# Reshaping a nanobody against a DUF1330 protein

The surface this nanobody covers is made of a loop, the helix that follows it and the neighbouring strands of a DUF1330 domain-containing protein from Myxococcota. It mixes nonpolar proline, methionine and leucine side chains with charged and polar ones. All structures and outcomes here are computed rather than measured, with each swap's effect inferred from a prediction of the interface.

Target: MAETTLVVTARPNPEAMDSVKAYLGGVQPLLVEAGGQIVKRLQVQDVMSGDAPYRMVLVMDFADDGALKAMLRSDAYQALVPHRDRGFASMDICLASGM

Starting nanobody: QVQLVESGGGLVQAGGSLRLSCAASGSTISYYTMGWYRQAPGKQREVVATSTDGGTTNYADSVKGRFTISRDNDKNTVDLQMNNLKPEDTADYYCRATATVGGRTLFDYWGQGTQVTVSS

Here is the predicted structure of the unmutated complex.
Amino acid sequence: MAETTLVVTARPNPEAMDSVKAYLGGVQPLLVEAGGQIVKRLQVQDVMSGDAPYRMVLVMDFADDGALKAMLRSDAYQALVPHRDRGFASMDICLASGM
Amino acid sequence: QVQLVESGGGLVQAGGSLRLSCAASGSTISYYTMGWYRQAPGKQREVVATSTDGGTTNYADSVKGRFTISRDNDKNTVDLQMNNLKPEDTADYYCRATATVGGRTLFDYWGQGTQVTVSS
Repeated sequence: MAETTLVVTARPNPEAMDSVKAYLGGVQPLLVEAGGQIVKRLQVQDVMSGDAPYRMVLVMDFADDGALKAMLRSDAYQALVPHRDRGFASMDICLASGM
Repeated sequence: QVQLVESGGGLVQAGGSLRLSCAASGSTISYYTMGWYRQAPGKQREVVATSTDGGTTNYADSVKGRFTISRDNDKNTVDLQMNNLKPEDTADYYCRATATVGGRTLFDYWGQGTQVTVSS
């Protein structure tokens, strides 16, 4: 069975907490409805080496990437994109191979 | 960057009053939980009062009825009115701003503190 792992790294903008809250509140149910299971939700406490531009990491497993990719293209997700762009100084959304 | 600057501390006689103020910059406080904390010499820092972004206030039992937290989102300040002060209120007082989403704190800022000394 082919599995897909979603890895998101992000740096929230402390000056746009309304947009941060809107995006995170809106995207969580979409990820769950797409069949995601949270592996880890992490906040960077210290950077021990390198420049690490992010402060948040989300890792979620999906049985396959079909529903996830459909969700990312959906009108519901696209409505969150303005909040994402205002709320986060950076966000990288990656699909990775699981074992 | 969010920065917090406290003012209004000083020396006061027991039974007196002081008003502490915390001026925030770098963001509006309207989406932050604001709080006042204190640390007496040789003790752990403790919460005194909080004001959530939803308008809920909470107080430590030791200060209820004597202290009042108030926020002014337009002036971007949070104040602590301290009445009927006691020697045990002597401490460094700190302003704190936290932003929490889904039960997790994303940002956590502290001011530099202001000293309050209550003499008997």

Numbering runs sequentially along each chain, without an antibody numbering scheme. Each step alters the template, meaning the best design so far, and is compared with it.

## S27T

The binder's Ser27, in CDR1, hydrogen-bonds to the backbone of the target's Pro14. Threonine is predicted to be tolerated, ranking about the same. It keeps the hydroxyl and the bond, and its extra methyl seems to add little. The template is unchanged.

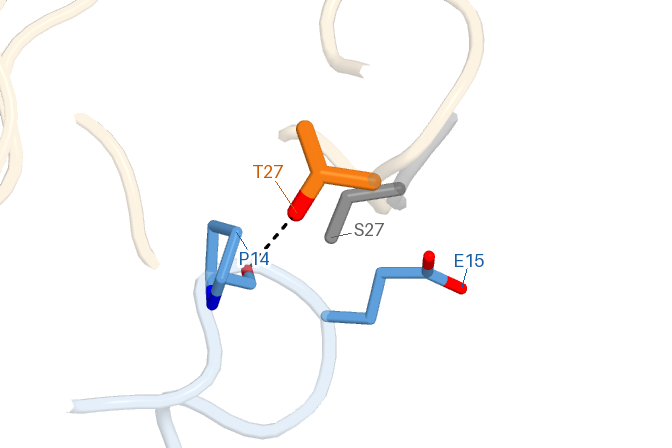
S27T beside target Pro14 and Glu15, with the old side chain gray, the new one orange and target residues blue. Only one of the repeated predictions is pictured each time, with dashes for its possible hydrogen bonds; the text follows the consensus of the predictions, so the two can differ.

## F107M

In CDR3, the binder's Phe107 rests against the target's Pro12, Asn13, Pro14 and Met17. A swap to methionine is expected to reduce affinity, and the template stays. The variant has no reliable pose, but a flexible chain may fill this space less well than the ring does.

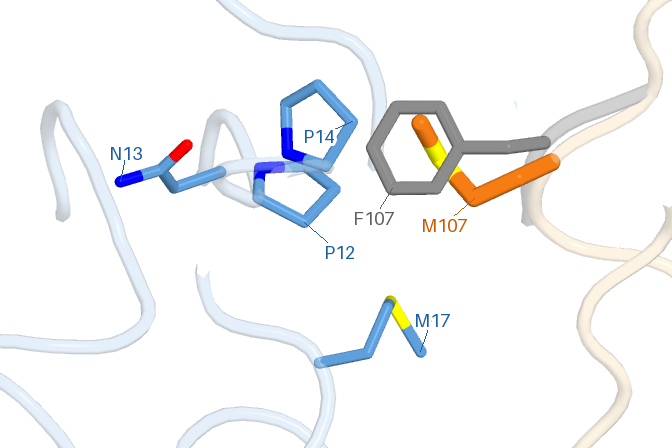
F107M laid onto the template's pose, with target Pro12, Asn13, Pro14 and Met17.

## D53S and F107Y

The binder's Asp53, in CDR2, forms a salt bridge with the target's Lys21, while Phe107 lies along the Pro12 loop. The pair of swaps ranks far worse and is dropped, with no dependable pose to inspect. Serine gives up the charge and tyrosine brings a hydroxyl into a largely nonpolar contact, so either could be responsible.

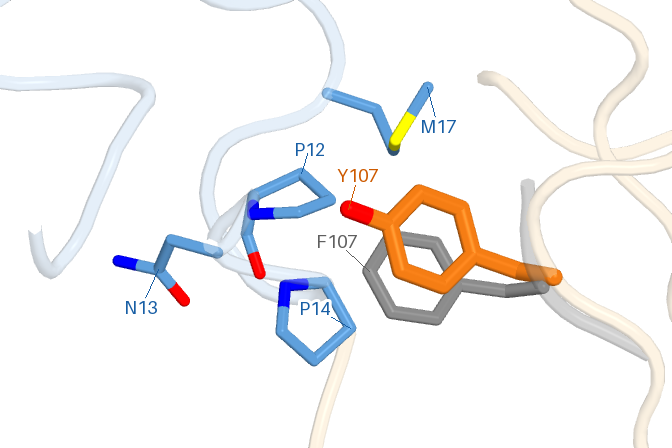
F107Y laid onto the template's pose, near target Pro12, Asn13, Pro14 and Met17.

## Y32A and F107Y

The same tyrosine swap comes with alanine at the binder's Tyr32, a CDR1 residue that hydrogen-bonds to the target's Pro14 backbone and leans on Met17. This combination is predicted to be severely damaging and is set aside. The model cannot place it confidently. Removing one ring and altering the other may undermine the packing around Met17, though their effects cannot be separated.

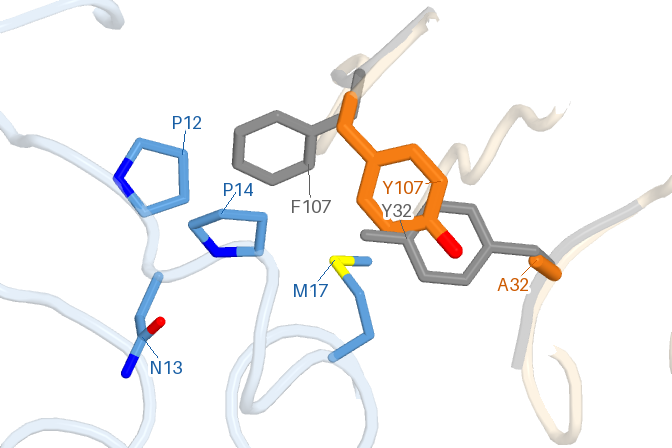
Y32A and F107Y laid onto the template's pose, with target Pro12, Asn13, Pro14 and Met17.

## Y32W

Here the binder's Tyr32, with its hydrogen bond to target Pro14 and its contact with Met17, becomes tryptophan. The swap is expected to enhance affinity and enters the template. Trp32 loses the hydrogen bond but presses against both Pro14 and Met17, suggesting that a broad ring is worth more here than a hydroxyl.

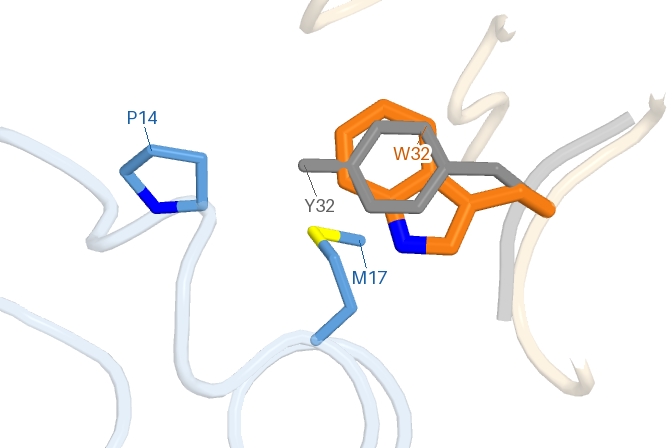
Y32W against target Pro14 and Met17.

## T100V and L106S

Both swaps fall in the binder's CDR3. Thr100 only grazes the target's Lys21, whereas Leu106 contacts Met56 and hydrogen-bonds through the backbone to Gln43. The variant ranks far worse, yields no trustworthy pose and is discarded. Losing leucine's nonpolar bulk is a plausible cause, but valine may contribute too.

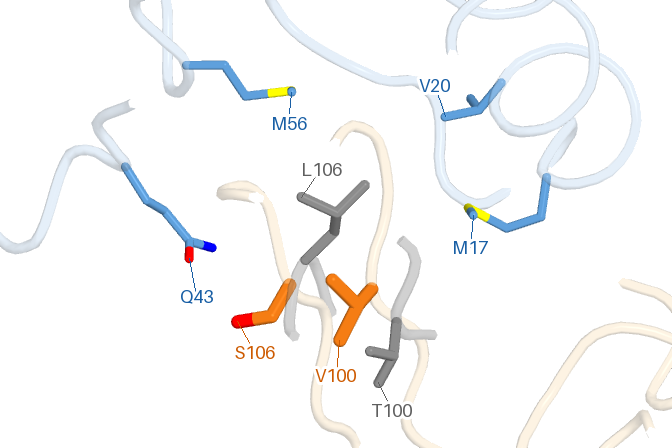
T100V and L106S laid onto the template's pose, with target Met17, Val20, Gln43 and Met56.

## F107L

Leucine replaces the binder's Phe107, the ring lying against target Pro12, Asn13, Pro14 and Met17. This is expected to reduce affinity sharply, so the template keeps phenylalanine.

The pose shifts, leaving Leu107 against the target's Met17 and Met56. The binder's Ser27 gains packing on Pro14, and Tyr31 trades its contact with Asp18 for Met17 and a hydrogen bond to the Glu15 backbone. Meanwhile, binder Trp32 leaves Pro14 and Ala99 leaves Met17. In this template, the new contacts apparently fail to repay the losses.

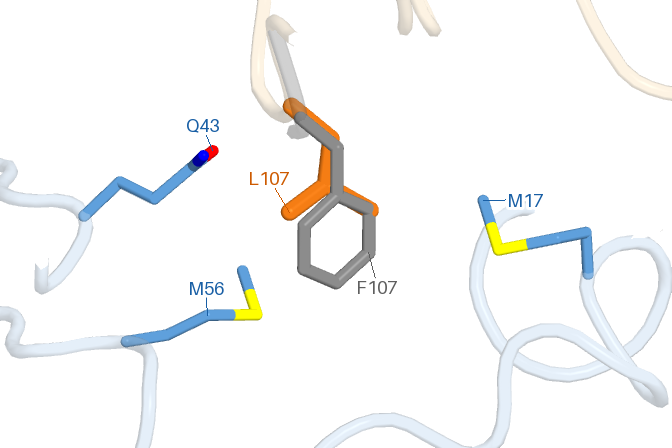
F107L with the old binder laid onto the new pose, near target Met17, Gln43 and Met56.

## S27T and D108V

The binder's Ser27 hydrogen-bonds to the target's Pro14 backbone, while Asp108, in CDR3, has no consistent target contact. Together the swaps are predicted to be advantageous, and both join the template.

Thr27 preserves the bond and Val108 finds no stable partner, so the contacts do not explain the gain. The earlier neutrality of S27T hints at position 108, but that test had a different template and D108V is never tried alone.

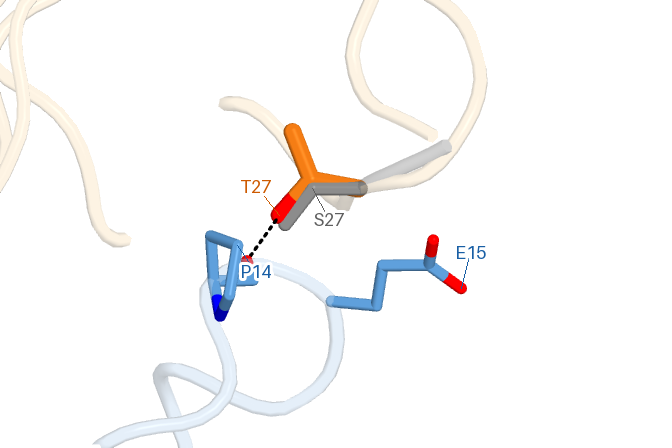
S27T beside target Pro14 and Glu15.

## G26D and D53K

The binder's Gly26, in CDR1, brushes the target's Glu15, and Asp53 pairs with Lys21. These swaps are predicted to be highly damaging and are not kept. No convincing pose emerges. Each could set like charges together, aspartate near Glu15 and lysine near Lys21, so repulsion at either site is a reasonable guess.

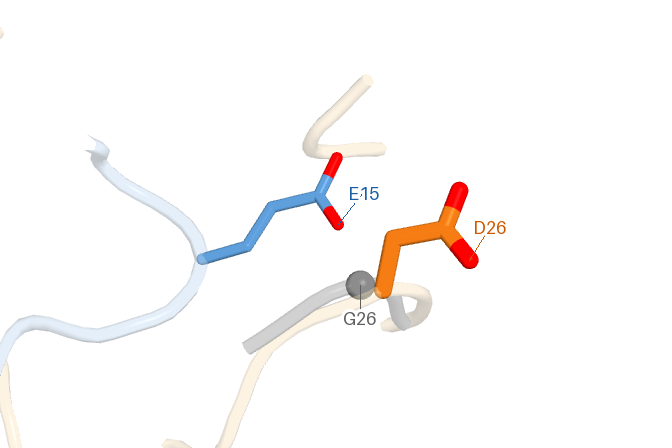
G26D laid onto the template's pose, next to target Glu15.

## T100E and F107L

Glutamate replaces the binder's Thr100, at the fringe of target Lys21, and leucine again replaces Phe107 on the Pro12 loop and Met17. The result ranks better and becomes the template.

The pose shifts, and Leu107 nestles among the target's Pro12, Met17, Gln43 and Met56. The binder gains packing from Thr27 to Pro14, Val101 to Gly25 and Arg104 to Gln28. It loses Gln1's backbone hydrogen bond to Glu15, along with the contacts from Trp32 to Pro14 and Ala99 to Met17.

Glu100 still only skims Lys21, although their opposite charges may help. Compared with the earlier F107L variant, this one also carries Thr27 and Val108, so no single swap earns the credit. Leucine's value evidently depends on its surroundings.

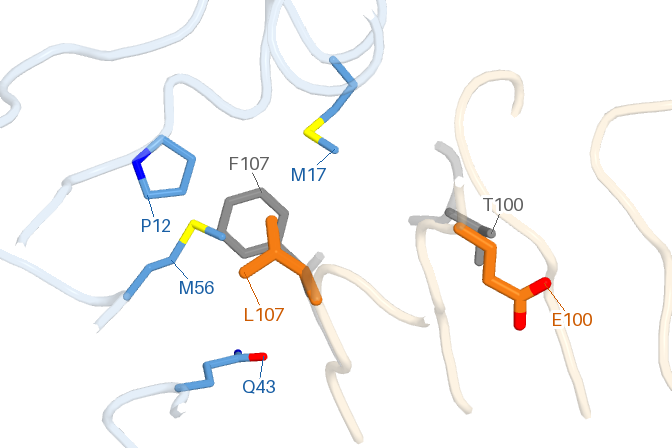
T100E and F107L with the old binder laid onto the new pose, showing target Pro12, Met17, Gln43 and Met56.

## Y31V

The binder's Tyr31, in CDR1, now lies against the target's Glu15 and Met17, hydrogen-bonds to the Glu15 backbone and makes a backbone hydrogen bond with Lys21. Valine is expected to reduce affinity and is not adopted. It retains the Met17 and Lys21 interactions but loses Glu15, and the binder's Leu106 slips off Lys21. Tyrosine's reach and hydroxyl probably both matter.

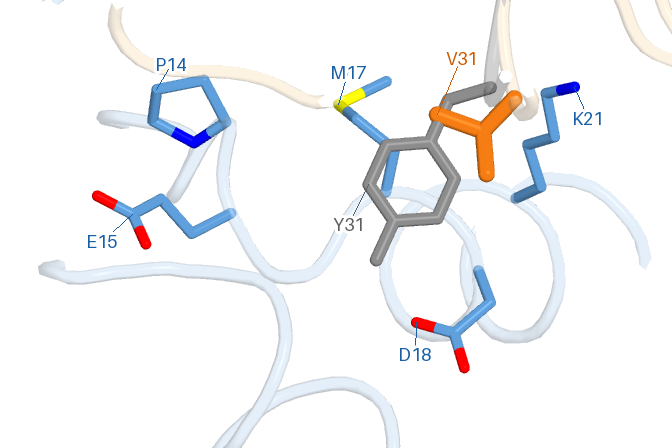
Y31V with target Pro14, Glu15, Met17, Asp18 and Lys21.

## G26R and Y31V

Arginine replaces the binder's Gly26, which lightly touches target Pro14 and Glu15, while valine replaces Tyr31 and its ring against Glu15 and Met17. The design ranks worse, leaving the template as it is. Arg26 remains peripheral and forms no salt bridge with Glu15, so it seems unable to make up for the contacts Val31 again loses.

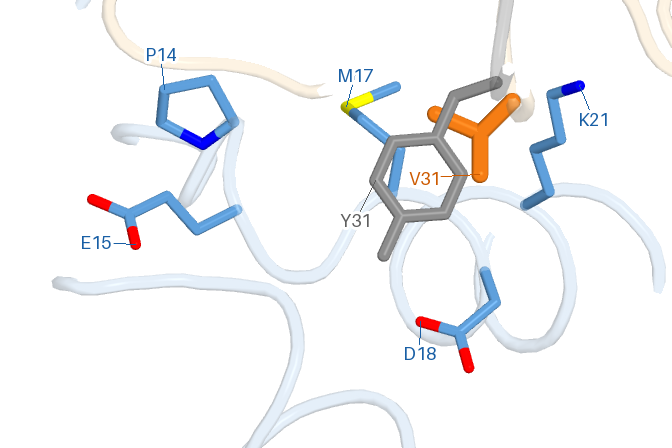
Y31V near target Pro14, Glu15, Met17, Asp18 and Lys21.

## Y31V and W32F

Both neighbouring CDR1 rings change: the binder's Tyr31, which spans target Glu15 and Met17, and Trp32, which sits on Met17. The prediction is that this is damaging, and neither swap is retained. Phe32 still meets Met17, while Val31 lets go of Glu15. Y31V alone gives a similar outcome, so this says little about phenylalanine.

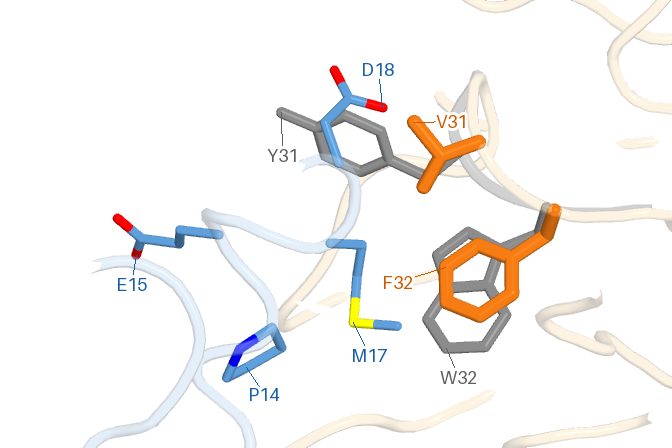
Y31V and W32F with target Pro14, Glu15, Met17 and Asp18.

## Y31V and A99V

Valine replaces both the binder's Tyr31, on target Glu15 and Met17, and its CDR3 residue Ala99, which scarcely reaches Met17 and Lys21. Affinity is expected to fall, and the template stands. Val99 makes fuller contact with Met17 and Lys21, and the binder's Leu106 moves from Lys21 to Arg41. The added packing apparently does not offset Val31's loss of Glu15.

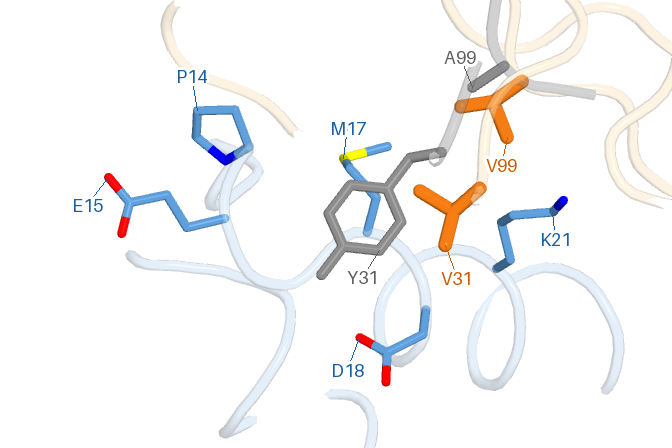
Y31V and A99V with target Pro14, Glu15, Met17, Asp18 and Lys21.

## T27Y and L107A

The binder's Thr27 touches target Pro14 and hydrogen-bonds to its backbone, while Leu107 sits among Pro12, Met17, Gln43 and Met56. With tyrosine and alanine in their places, the design ranks far worse and is dropped. Its pose is too uncertain to read. Tyrosine may crowd the loop, alanine may leave a cavity, or both.

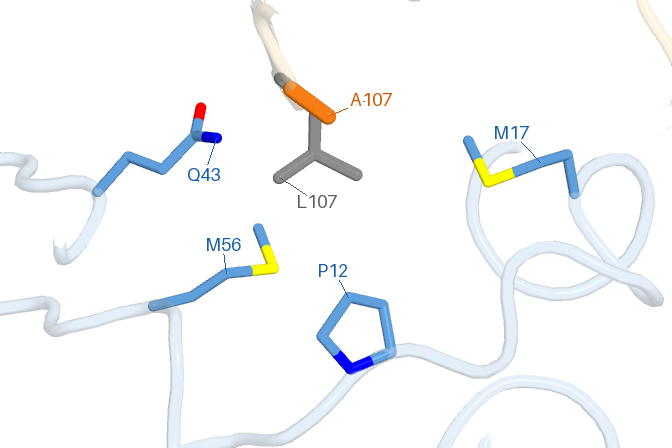
L107A laid onto the template's pose, among target Pro12, Met17, Gln43 and Met56.

## A99I

Isoleucine replaces the binder's Ala99, at the edge of target Met17 and Lys21. The swap is predicted to be damaging and is not kept. Ile99 packs against both residues, but binder Val101 loses Gly25, Arg104 loses Gln28, and Leu106 exchanges Lys21 for Arg41. The extra bulk may nudge CDR3 away from the helix.

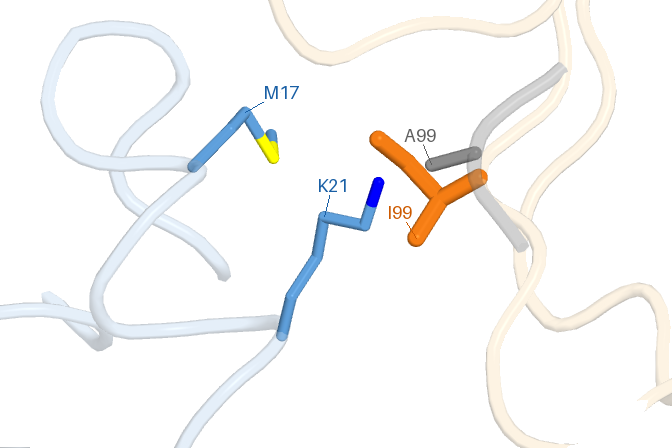
A99I beside target Met17 and Lys21.

## The resulting design

The best design carries S27T, Y32W, T100E, F107L and D108V. It ranks far better than the start, and its predicted interface is moderately confident.

Final nanobody: QVQLVESGGGLVQAGGSLRLSCAASGTTISYWTMGWYRQAPGKQREVVATSTDGGTTNYADSVKGRFTISRDNDKNTVDLQMNNLKPEDTADYYCRATAEVGGRTLLVYWGQGTQVTVSS

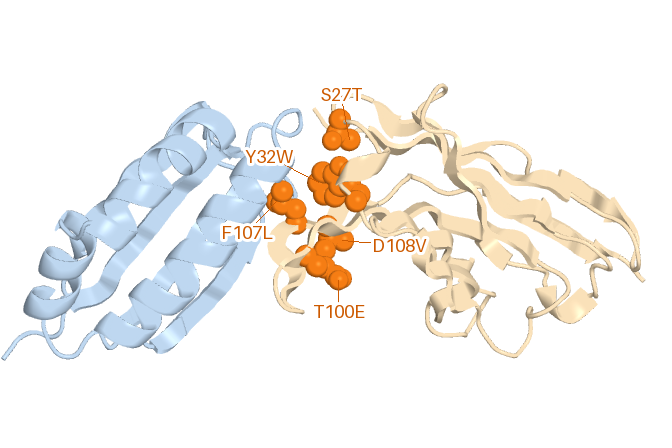
The whole final complex, with the target pale blue, the binder pale orange and side chains that differ from the start as orange spheres.

## What this target wants

The predictions favor nonpolar packing around the target's Met17, bordered by hydrogen bonds. In the binder's CDR1, that means a small hydroxyl side chain at 27 for the Pro14 backbone, tyrosine at 31 to reach Glu15, and a large aromatic at 32. An acid at binder position 53 complements target Lys21, though it is never changed alone.

In CDR3, the favored design has a small residue at 99 and substantial hydrophobic ones at 106 and 107. Leu106 covers the target's Lys21 and Leu24, while binder Thr105 and Val108 make backbone hydrogen bonds with Arg41 and Gln43. Leucine at 107 is favored only in the company of Thr27, Glu100 and Val108; in the earlier templates, phenylalanine ranks above the alternatives tried.

The predictions argue against valine at 31 and extra bulk at 99. More tentatively, since these swaps come in pairs, they discourage shrinking 32, 106 or 107 to alanine or serine, and placing like charges opposite the target's Glu15 or Lys21.